# Nanobody design against an Arabidopsis RNA 3'-terminal phosphate cyclase-like protein

Target sequence: MVMMKKMKGSQSFRQRLLLSTLSSTPISIDEIRADETIPGLRPHEVNLLRLLEIVTDDAVVDINETGTRLKYKPGTIVGGKNLVHSCSLSRSIGYYLEPLLLLGLFGKKPLSIRLKGITNDPRDASVDTFRSTTLNIIKRFGVPAEDLELKIEARGVAPNGGGEVLLTVPNIKTLSAVHWVEEGMVKKIRGTTFSTRVTSDFEHSMRFAARGIFNNLLPDVHIFQDHRAGAQAGKSPGYGISLAAETTTGCFISADTTVSCERPDETGELDVEKKERSPAEDTGVEVASWLLQEIEKGGVVDSTHQGLLFLLCALSEQDVSKVRVGTLSPYAVETLRNIKEFLGVKFAIKPDPLTGTVILKCTGSGLINLSRKLS

Starting nanobody (VHH): EVQLVESGGGLVQPGRSLTLSCAASGFTFSSYAYGWYRQAPGKQRELVAAISGGSTLYADSVKGRFTISRDNAKNSIYLQMNSLRPEDTALYYCARGRKYLVTYFDYWGQGTQVTVSS

Folding the sequences together gives this model.
Amino acid sequence: MVMMKKMKGSQSFRQRLLLSTLSSTPISIDEIRADETIPGLRPHEVNLLRLLEIVTDDAVVDINETGTRLKYKPGTIVGGKNLVHSCSLSRSIGYYLEPLLLLGLFGKKPLSIRLKGITNDPRDASVDTFRSTTLNIIKRFGVPAEDLELKIEARGVAPNGGGEVLLTVPNIKTLSAVHWVEEGMVKKIRGTTFSTRVTSDFEHSMRFAARGIFNNLLPDVHIFQDHRAGAQAGKSPGYGISLAAETTTGCFISADTTVSCERPDETGELDVEKKERSPAEDTGVEVASWLLQEIEKGGVVDSTHQGLLFLLCALSEQDVSKVRVGTLSPYAVETLRNIKEFLGVKFAIKPDPLTGTVILKCTGSGLINLSRKLS
Amino acid sequence: EVQLVESGGGLVQPGRSLTLSCAASGFTFSSYAYGWYRQAPGKQRELVAAISGGSTLYADSVKGRFTISRDNAKNSIYLQMNSLRPEDTALYYCARGRKYLVTYFDYWGQGTQVTVSS
């Protein structure tokens, strides 16, 4: 008889489902927003459960009438080709990409899935950040580079989305442990601006403002434009910028943001001429400044990638991983708790006061992909 | 007051070695990156070497010959210059800048002259 792990509340929903599935641990979650005006699971949380049913076999999902209680029995991760999932518009595709990247590695088959929805939104990492930074972090753990890819087929922003990406993830047997403590020094900055259903002048403004900050700091800066029109522009007006710094030791530090233009005028255009300083210029300055702050924190990943880094370390072979990060984010601390709860992996944490960074060490759980024998 | 004071320059023969030092004061030493720049007469100032934490970077013209190091206990930065060439003749500056960035420095020392000649 397999006992369900009992939990309460809405916190860590995505990670609880991810870790439940990877560890084959059934879970029961009670009191999901039970005392809120609108109780229960949110649309993106239910949609994540549907996605799990697509990429696994024999998952059992039982949700009560109010959505305040979930019983989840994880299935076997299968993966597969020609899969399609329409993501809820209450969060971006990035909400779903994070768990999919890890699940796809441990599937019976390689994963090839089209995700439709919002590609860029400030609440989640953008598809640009996944492509420029997140995939490179995963590749450090022994994942074949040419088989791990994210293609941006169409862009979409809130509220109506209309974006589409194609994710391919190889299935692997194990993740390698890492020794990754050297940040190096920033040698180049690369970026992408995008615009959908607005003038491409927003991209020029963001690029110009960001370059204004970087021109005095390093010579190798290149920011590409990705203006989308027609079917590839999605259903809502918006623009954004994603930046990544690459270091001499192969670290990537990223920052991004997206502006979803509130209901534009009757023509669908924004009037940038009315402002002494355009919102696009402010956006470029904000993201460039944020990138510099993340760089100065040190560590081999930015604050938003700390959680993924720790998950990868904990899932890796039974050998020691050692990683350096900047100040731990609240999300990263929550991730460490969830890792201990589901995988039994405990991190040793050693501050380095001379640099303001933190060293974390663990012995990986040694997760082995046996799904092809268990399907 | 922020100060960077270079020392150790001088006249040396080609093929010999020299160690430059830079004493830093007036700020938290470990919070910054450091570099050595040089400027020959009639030429632009160029980066020679940089250090942030344990990471280092070198100009191609000095790789394998020069070594940058730091001593956090002494608030000092060093440039060990081996196999010196006449082309290394320049005024050498110690500089302070943002951690993990390679090309921007916000404070400079006065410089120390290195002359390599027969």

The target was the probable RNA 3'-terminal phosphate cyclase-like protein of Arabidopsis thaliana. The site centred on its E183–V186 loop and helical residues N216, L217, I295 and E296. The nanobody's CDR3 spanned these, while CDR2 met target G184 and M185. Both chains are numbered sequentially, without an antibody scheme.

All structures and binding outcomes here were predicted computationally, and none was measured.

## Step 1: R98H, Y104W

In CDR3, R98 formed a salt bridge with target E296, and Y104 lay against target N216 and L217. Compared with the starting design, the first reference, R98H with Y104W produced far looser predicted binding. No reliable complex emerged. Histidine is shorter than arginine and mostly uncharged, so it may have failed to engage E296, though either mutation could have been responsible.

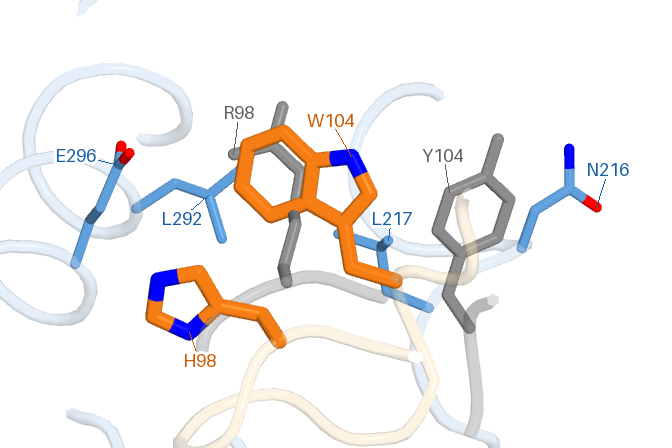
Y104W and R98H near target N216, L217 and E296, with old side chains gray, new ones orange and target residues blue. In every panel, a dashed line is a polar contact in that particular model; the text goes by what most predictions agree on, which may be fewer bonds.

## Step 2: R98H, L101I

R98H again replaced the partner of target E296, while L101I altered the CDR3 leucine touching target V186. With this pair included, the binder was predicted to fall far short of the reference. Its placement was again uncertain. Suspicion fell on the shared R98H, although it was never tested alone.

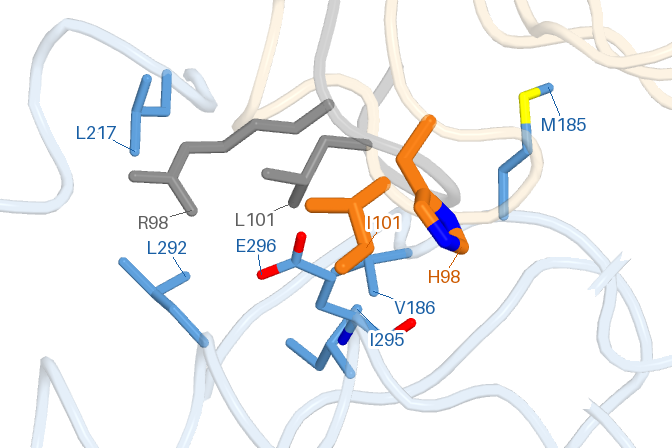
L101I and R98H near target V186, L217 and E296.

## Step 3: L101F, Y104W

L101F and Y104W enlarged the side chains resting on target V186 and on target N216 and L217, respectively. The pair was computed to be favorable for binding, and the variant became the reference.

F101 kept V186 and also reached target L217, L218, L292 and I295, whereas W104 had the same partners as before. The phenyl ring probably filled this hydrophobic pocket better than leucine, though the two mutations were not separated.

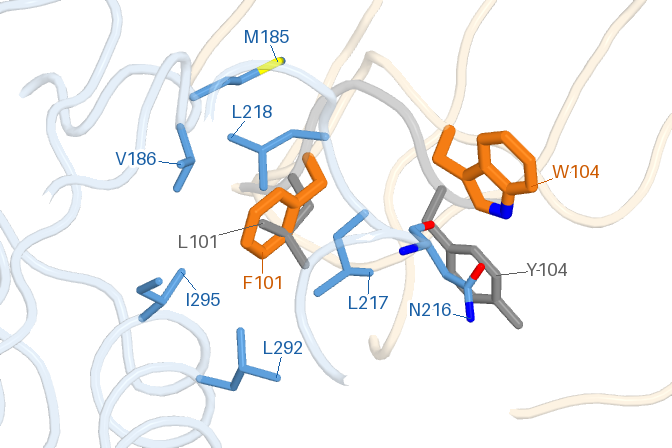
L101F and Y104W among target V186, N216, L217, L218, L292 and I295.

## Step 4: S55A, L57I, W104Y

In CDR2, S55A removed a hydroxyl bonded to the target G184 backbone, and L57I reshaped a contact with target M185. W104Y restored tyrosine beside target N216 and L217. The variant's modelled binding paralleled that of the reference, which was retained.

A55 touched G184 and M185, I57 stayed on M185, and Y104 added target L218. Binder A50 left M185. Small gains and losses may have cancelled.

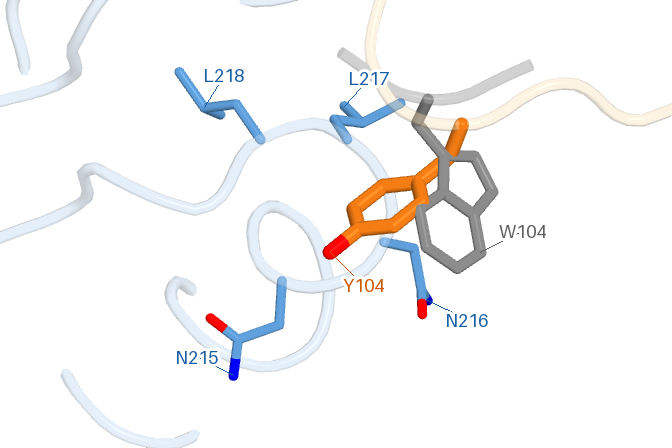
W104Y beside target N215, N216, L217 and L218.

## Step 5: W104E

W104E put an acidic side chain in place of the indole lying on target N216 and L217. Relative to the reference, the binder showed essentially no change in predicted affinity, and the mutation was not kept. E104 touched the same residues, suggesting that this contact did not require a large ring.

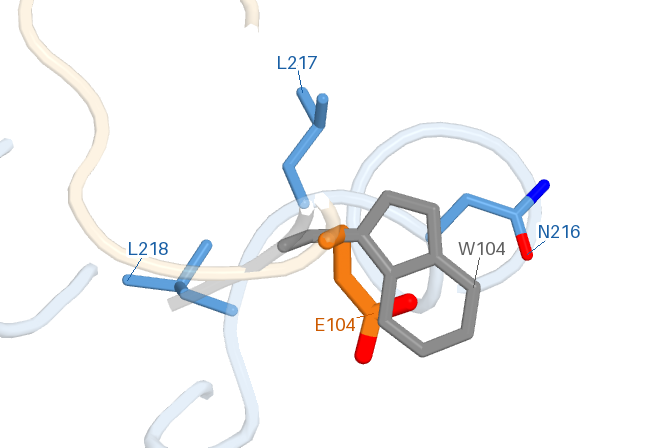
W104E beside target N216, L217 and L218.

## Step 6: S52M, L57W

S52M and L57W added bulk to CDR2, where S52 grazed target M185 and L57 rested against it. Together they produced looser predicted binding than the reference. The nanobody could not be placed reliably, so crowding around M185 was only a plausible explanation.

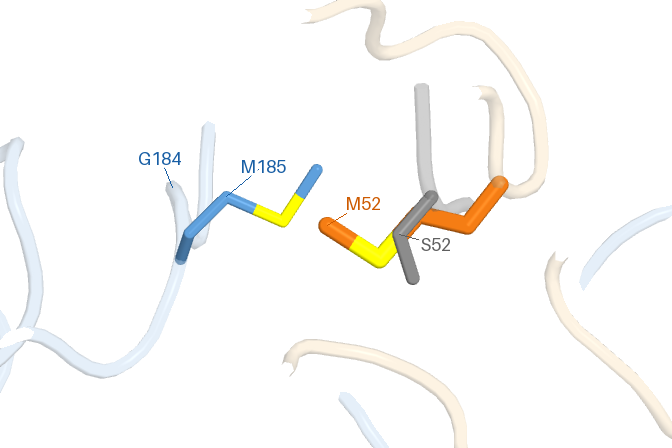
S52M near target G184 and M185.

## Step 7: L57Y, W104Y

L57Y replaced the leucine on target M185, and W104Y the tryptophan on target N216 and L217. With both present, the binder was expected to underperform the reference. Y104 kept those contacts, but Y57 only brushed M185. A rigid aromatic ring may fit there less well than an aliphatic chain, consistent with step 6.

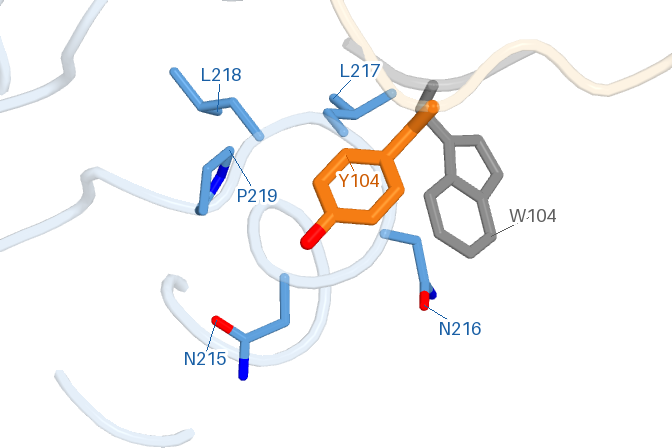
W104Y alongside target N215 through P219.

## Step 8: G35A, W104Y

G35A added a methyl group at a CDR1 position without stable target contact, and W104Y again changed the ring on target N216 and L217. The combination was favorable for predicted binding and was carried forward.

Y104 now extended to target L218 and P219. Binder T103 exchanged its hydrogen bond to the target L217 backbone for contact with L218. A35 stayed off the target. Since earlier W104Y variants had brought no gain, the tyrosine's effect may have depended on its accompanying mutations.

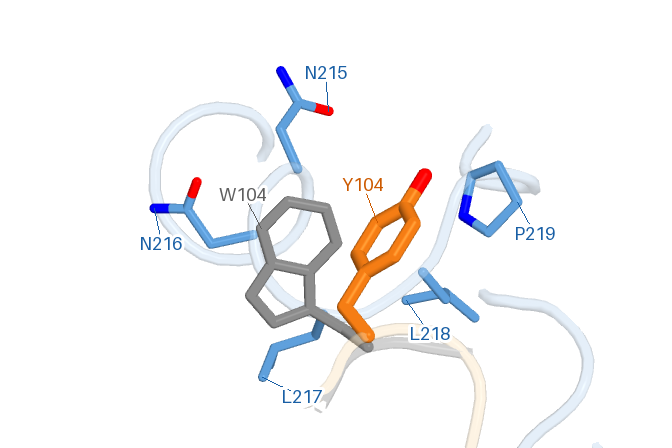
W104Y with target N216, L217, L218 and P219.

## Step 9: G54N, K99N, Y100M

G54N changed a CDR2 glycine skimming target E183 and T355, and K99N removed a CDR3 lysine bonded to the T355 backbone. Y100M replaced a tyrosine that hydrogen-bonded to E183 and lay against target I295, E296 and G298. This variant's computed binding fell below the reference.

N54 gained a hydrogen bond to T355 and contact with target R324, but N99 made only glancing contacts. M100 preserved the backbone hydrogen bond with target V186 while losing the E183 bond and the contacts with E296 and G298. The CDR3 losses probably outweighed the CDR2 gain.

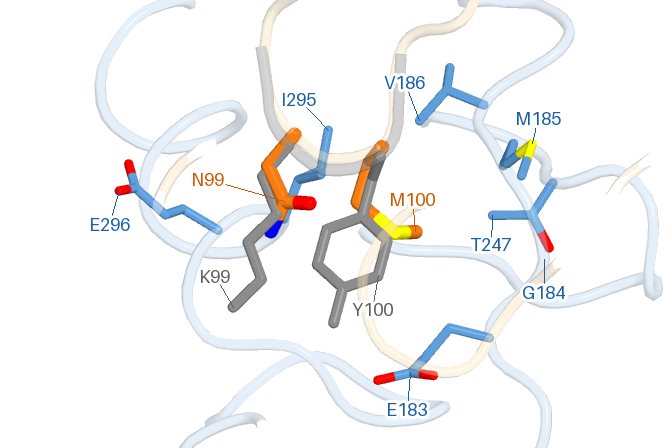
Y100M and K99N near target E183, V186, I295 and E296.

## Step 10: A33S, A35G, L57I

A33S and A35G altered CDR1 residues with no lasting target contact, and L57I altered the leucine on target M185. Compared with the reference, this binder showed a slight gain in predicted affinity and replaced it. I57 remained on M185, joined by binder S52, while S33 and G35 stayed clear. A snugger fit around the methionine may have helped.

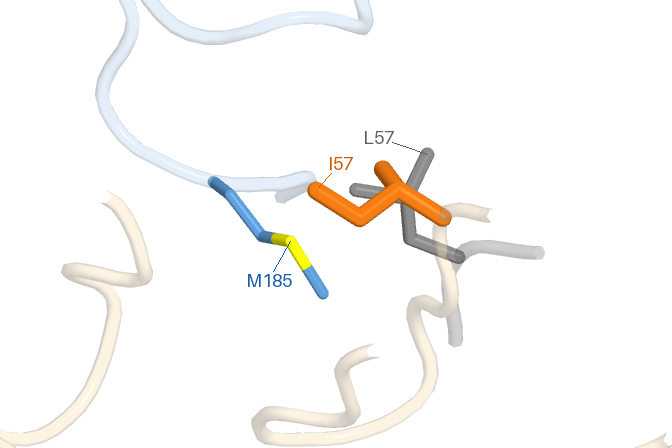
L57I beside target M185.

## Step 11: S30N, S33A, T103N, F105M, Y107V

S30N changed a CDR1 residue grazing target L354, and T103N a CDR3 residue on target L218 and P219. S33A, F105M and Y107V involved positions without steady target partners. Together they produced slightly tighter modelled binding, giving a new reference.

The new side chains had the same contacts as the old, and binder S55 lost touch with target M185. The contacts did not explain the gain.

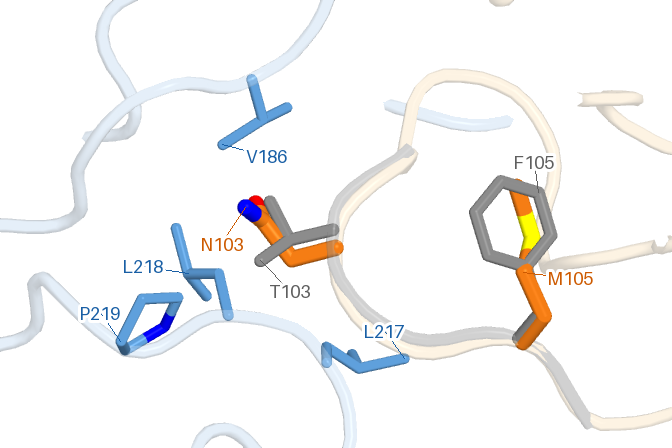
T103N and F105M with target V186, L217, L218 and P219.

## Step 12: N103D, Y104W

N103D introduced a charge beside target L218 and P219, and Y104W enlarged a ring that by now spanned target N215 through P219. With these included, the binder was predicted to trail the reference.

D103 kept its partners, but W104 reached only N216 and L217. Binder I57 also lost target M185, and binder R98 lost L217. Tryptophan may have been unable to lie along this stretch as tyrosine now did.

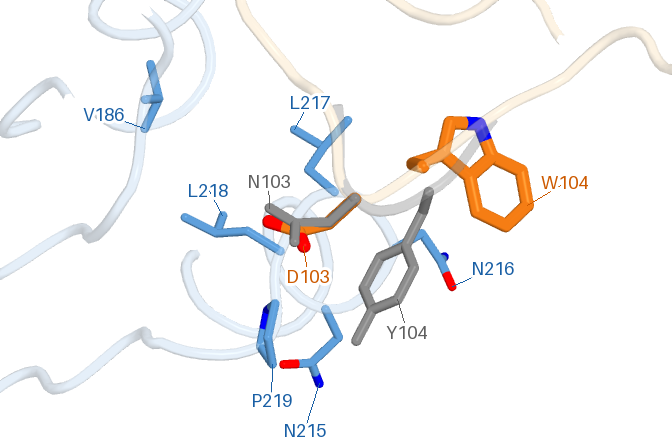
Y104W and N103D along target N215 through P219.

## Step 13: Y100I, F101I, Y104Q

Y100I, F101I and Y104Q removed three CDR3 rings. Y100 had bridged target E183 and the I295 region, F101 had occupied the hydrophobic pocket, and Y104 had covered target N215 through P219. The set was highly unfavorable for predicted binding, and no dependable arrangement was found. The smaller side chains probably buried less surface, but their separate costs were unknown.

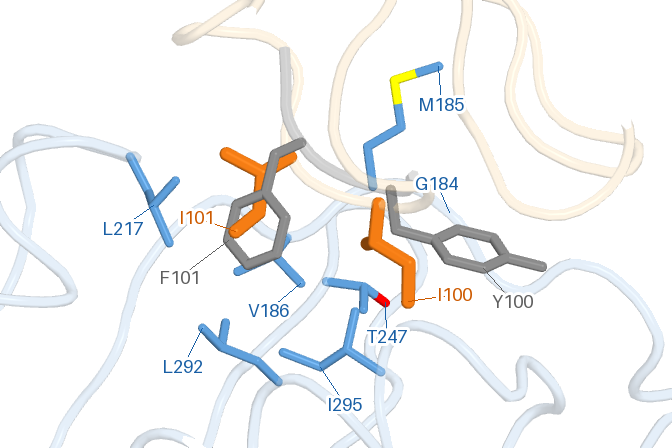
Y100I and F101I among target V186, L217, L292 and I295.

## Step 14: G54N, I57L, R98V, F101W

G54N changed a glycine brushing target E182, E183 and T355, and I57L restored leucine at target M185. R98V removed an arginine that paired with target E296 and leaned on target L217 and L292, while F101W enlarged the ring in the pocket. The variant's predicted binding fell far below the reference.

V98 had no stable contact, N54 only faint ones, and L57 stayed on M185. W101 additionally reached target I189 and L218, but binder Y104 lost target L218 and P219. Losing the arginine, displacing CDR3 with a bulkier ring, or both could account for the drop.

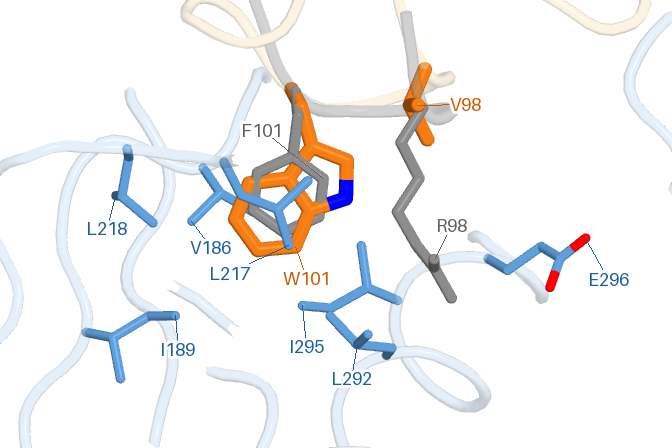
F101W and R98V among target I189, L217, L292, I295 and E296.

## Step 15: N30S, N103D, Y104F

N30S changed the residue grazing target L354, N103D the one on target L218 and P219, and Y104F the ring along target N215 through P219. Against the reference, this binder showed about the same computed affinity and was not adopted.

D103 held its contacts, F104 kept all but N215, and S30 had none. Binder N72 gained a hydrogen bond to the L354 backbone. Binder S52 left target M185, K99 lost its bond to target T355, and R98 lost its salt bridge, which therefore appeared dispensable here.

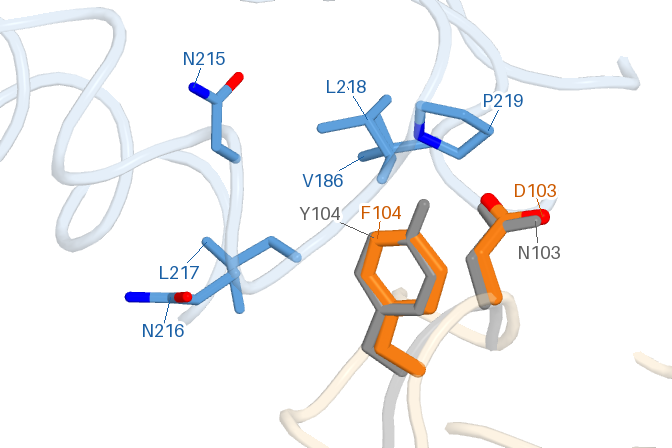
Y104F and N103D along target N215 through P219.

## Step 16: N30S, Y34M, I57M, N103D

N30S, near target L354, and N103D, on target L218 and P219, were combined with Y34M at a noncontacting CDR1 position and I57M against target M185. They produced slightly tighter predicted binding than the reference, and all were kept.

M57 and D103 retained their predecessors' partners, while S30 and M34 had none, leaving the gain unexplained. The tolerance of D103 here and in step 15 pointed to Y104W as the likelier problem in step 12.

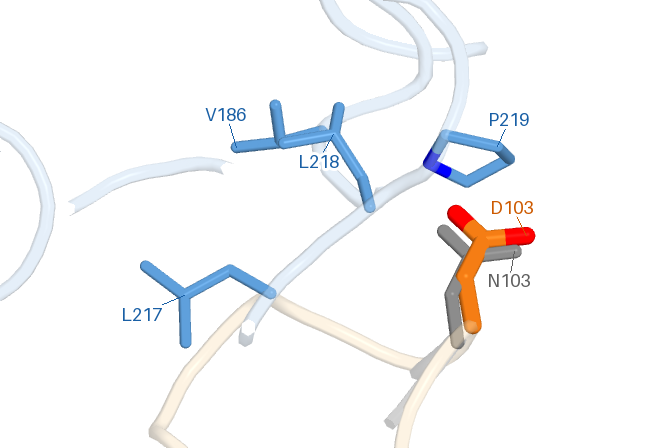
N103D near target V186, L217, L218 and P219.

## Step 17: M34L

M34L changed a CDR1 residue that made no sustained target contact. With it included, the binder was expected to outbind the reference slightly, and it became the new reference. L34 also stayed off the target, so the effect was presumably indirect, perhaps through packing within the nanobody.

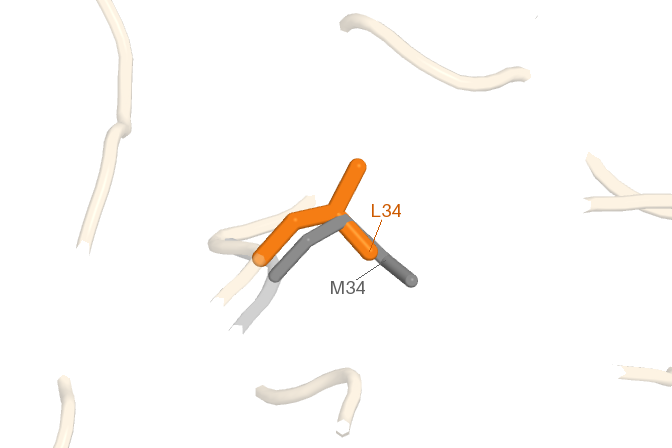
M34L, with no target residue close enough to be drawn.

## The resulting design

Best overall sequence: EVQLVESGGGLVQPGRSLTLSCAASGFTFSSYALGWYRQAPGKQRELVAAISGGSTMYADSVKGRFTISRDNAKNSIYLQMNSLRPEDTALYYCARGRKYFVDYMDVWGQGTQVTVSS

This design differed from the start by Y34L, L57M, L101F, T103D, F105M and Y107V. Its predicted binding was far better, and its interface was modelled with confidence.

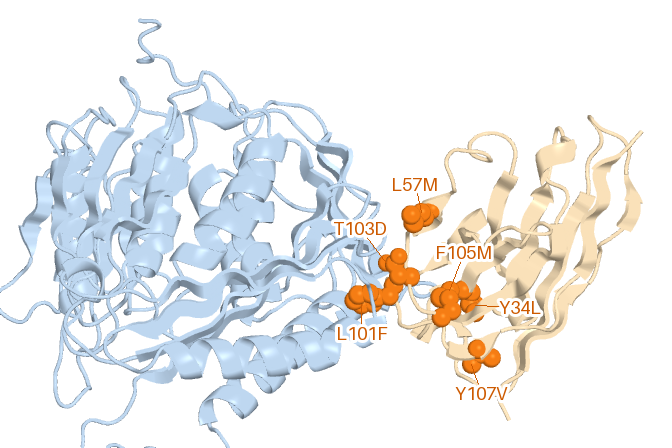
The whole final complex, with the target pale blue, the binder pale orange and side chains that differ from the start as orange spheres.

## What the target wants from a binder

The predictions favored an aromatic CDR3 core. Y100 hydrogen-bonded to target E183 and paired backbones with target V186, while F101 filled the pocket of target V186, L217, L218, L292 and I295. Position 104 was more permissive, though tyrosine covered the target's N216–P219 stretch better than tryptophan. Position 103 accepted threonine, asparagine or aspartate.

Arginine was favored at binder position 98, possibly for its long chain against target L217 and L292, since the final model lacked the salt bridge. Around target M185, the predictions favored binder V102, a small S52 and a nonaromatic hydrophobic residue at 57, with G54 and S55 hydrogen-bonding to the same target loop.

The predictions argued against bulky CDR2 substitutions near M185, replacing R98, stripping the CDR3 rings, and isoleucine or tryptophan at 101. Each of these warnings came from mutations tested in combination.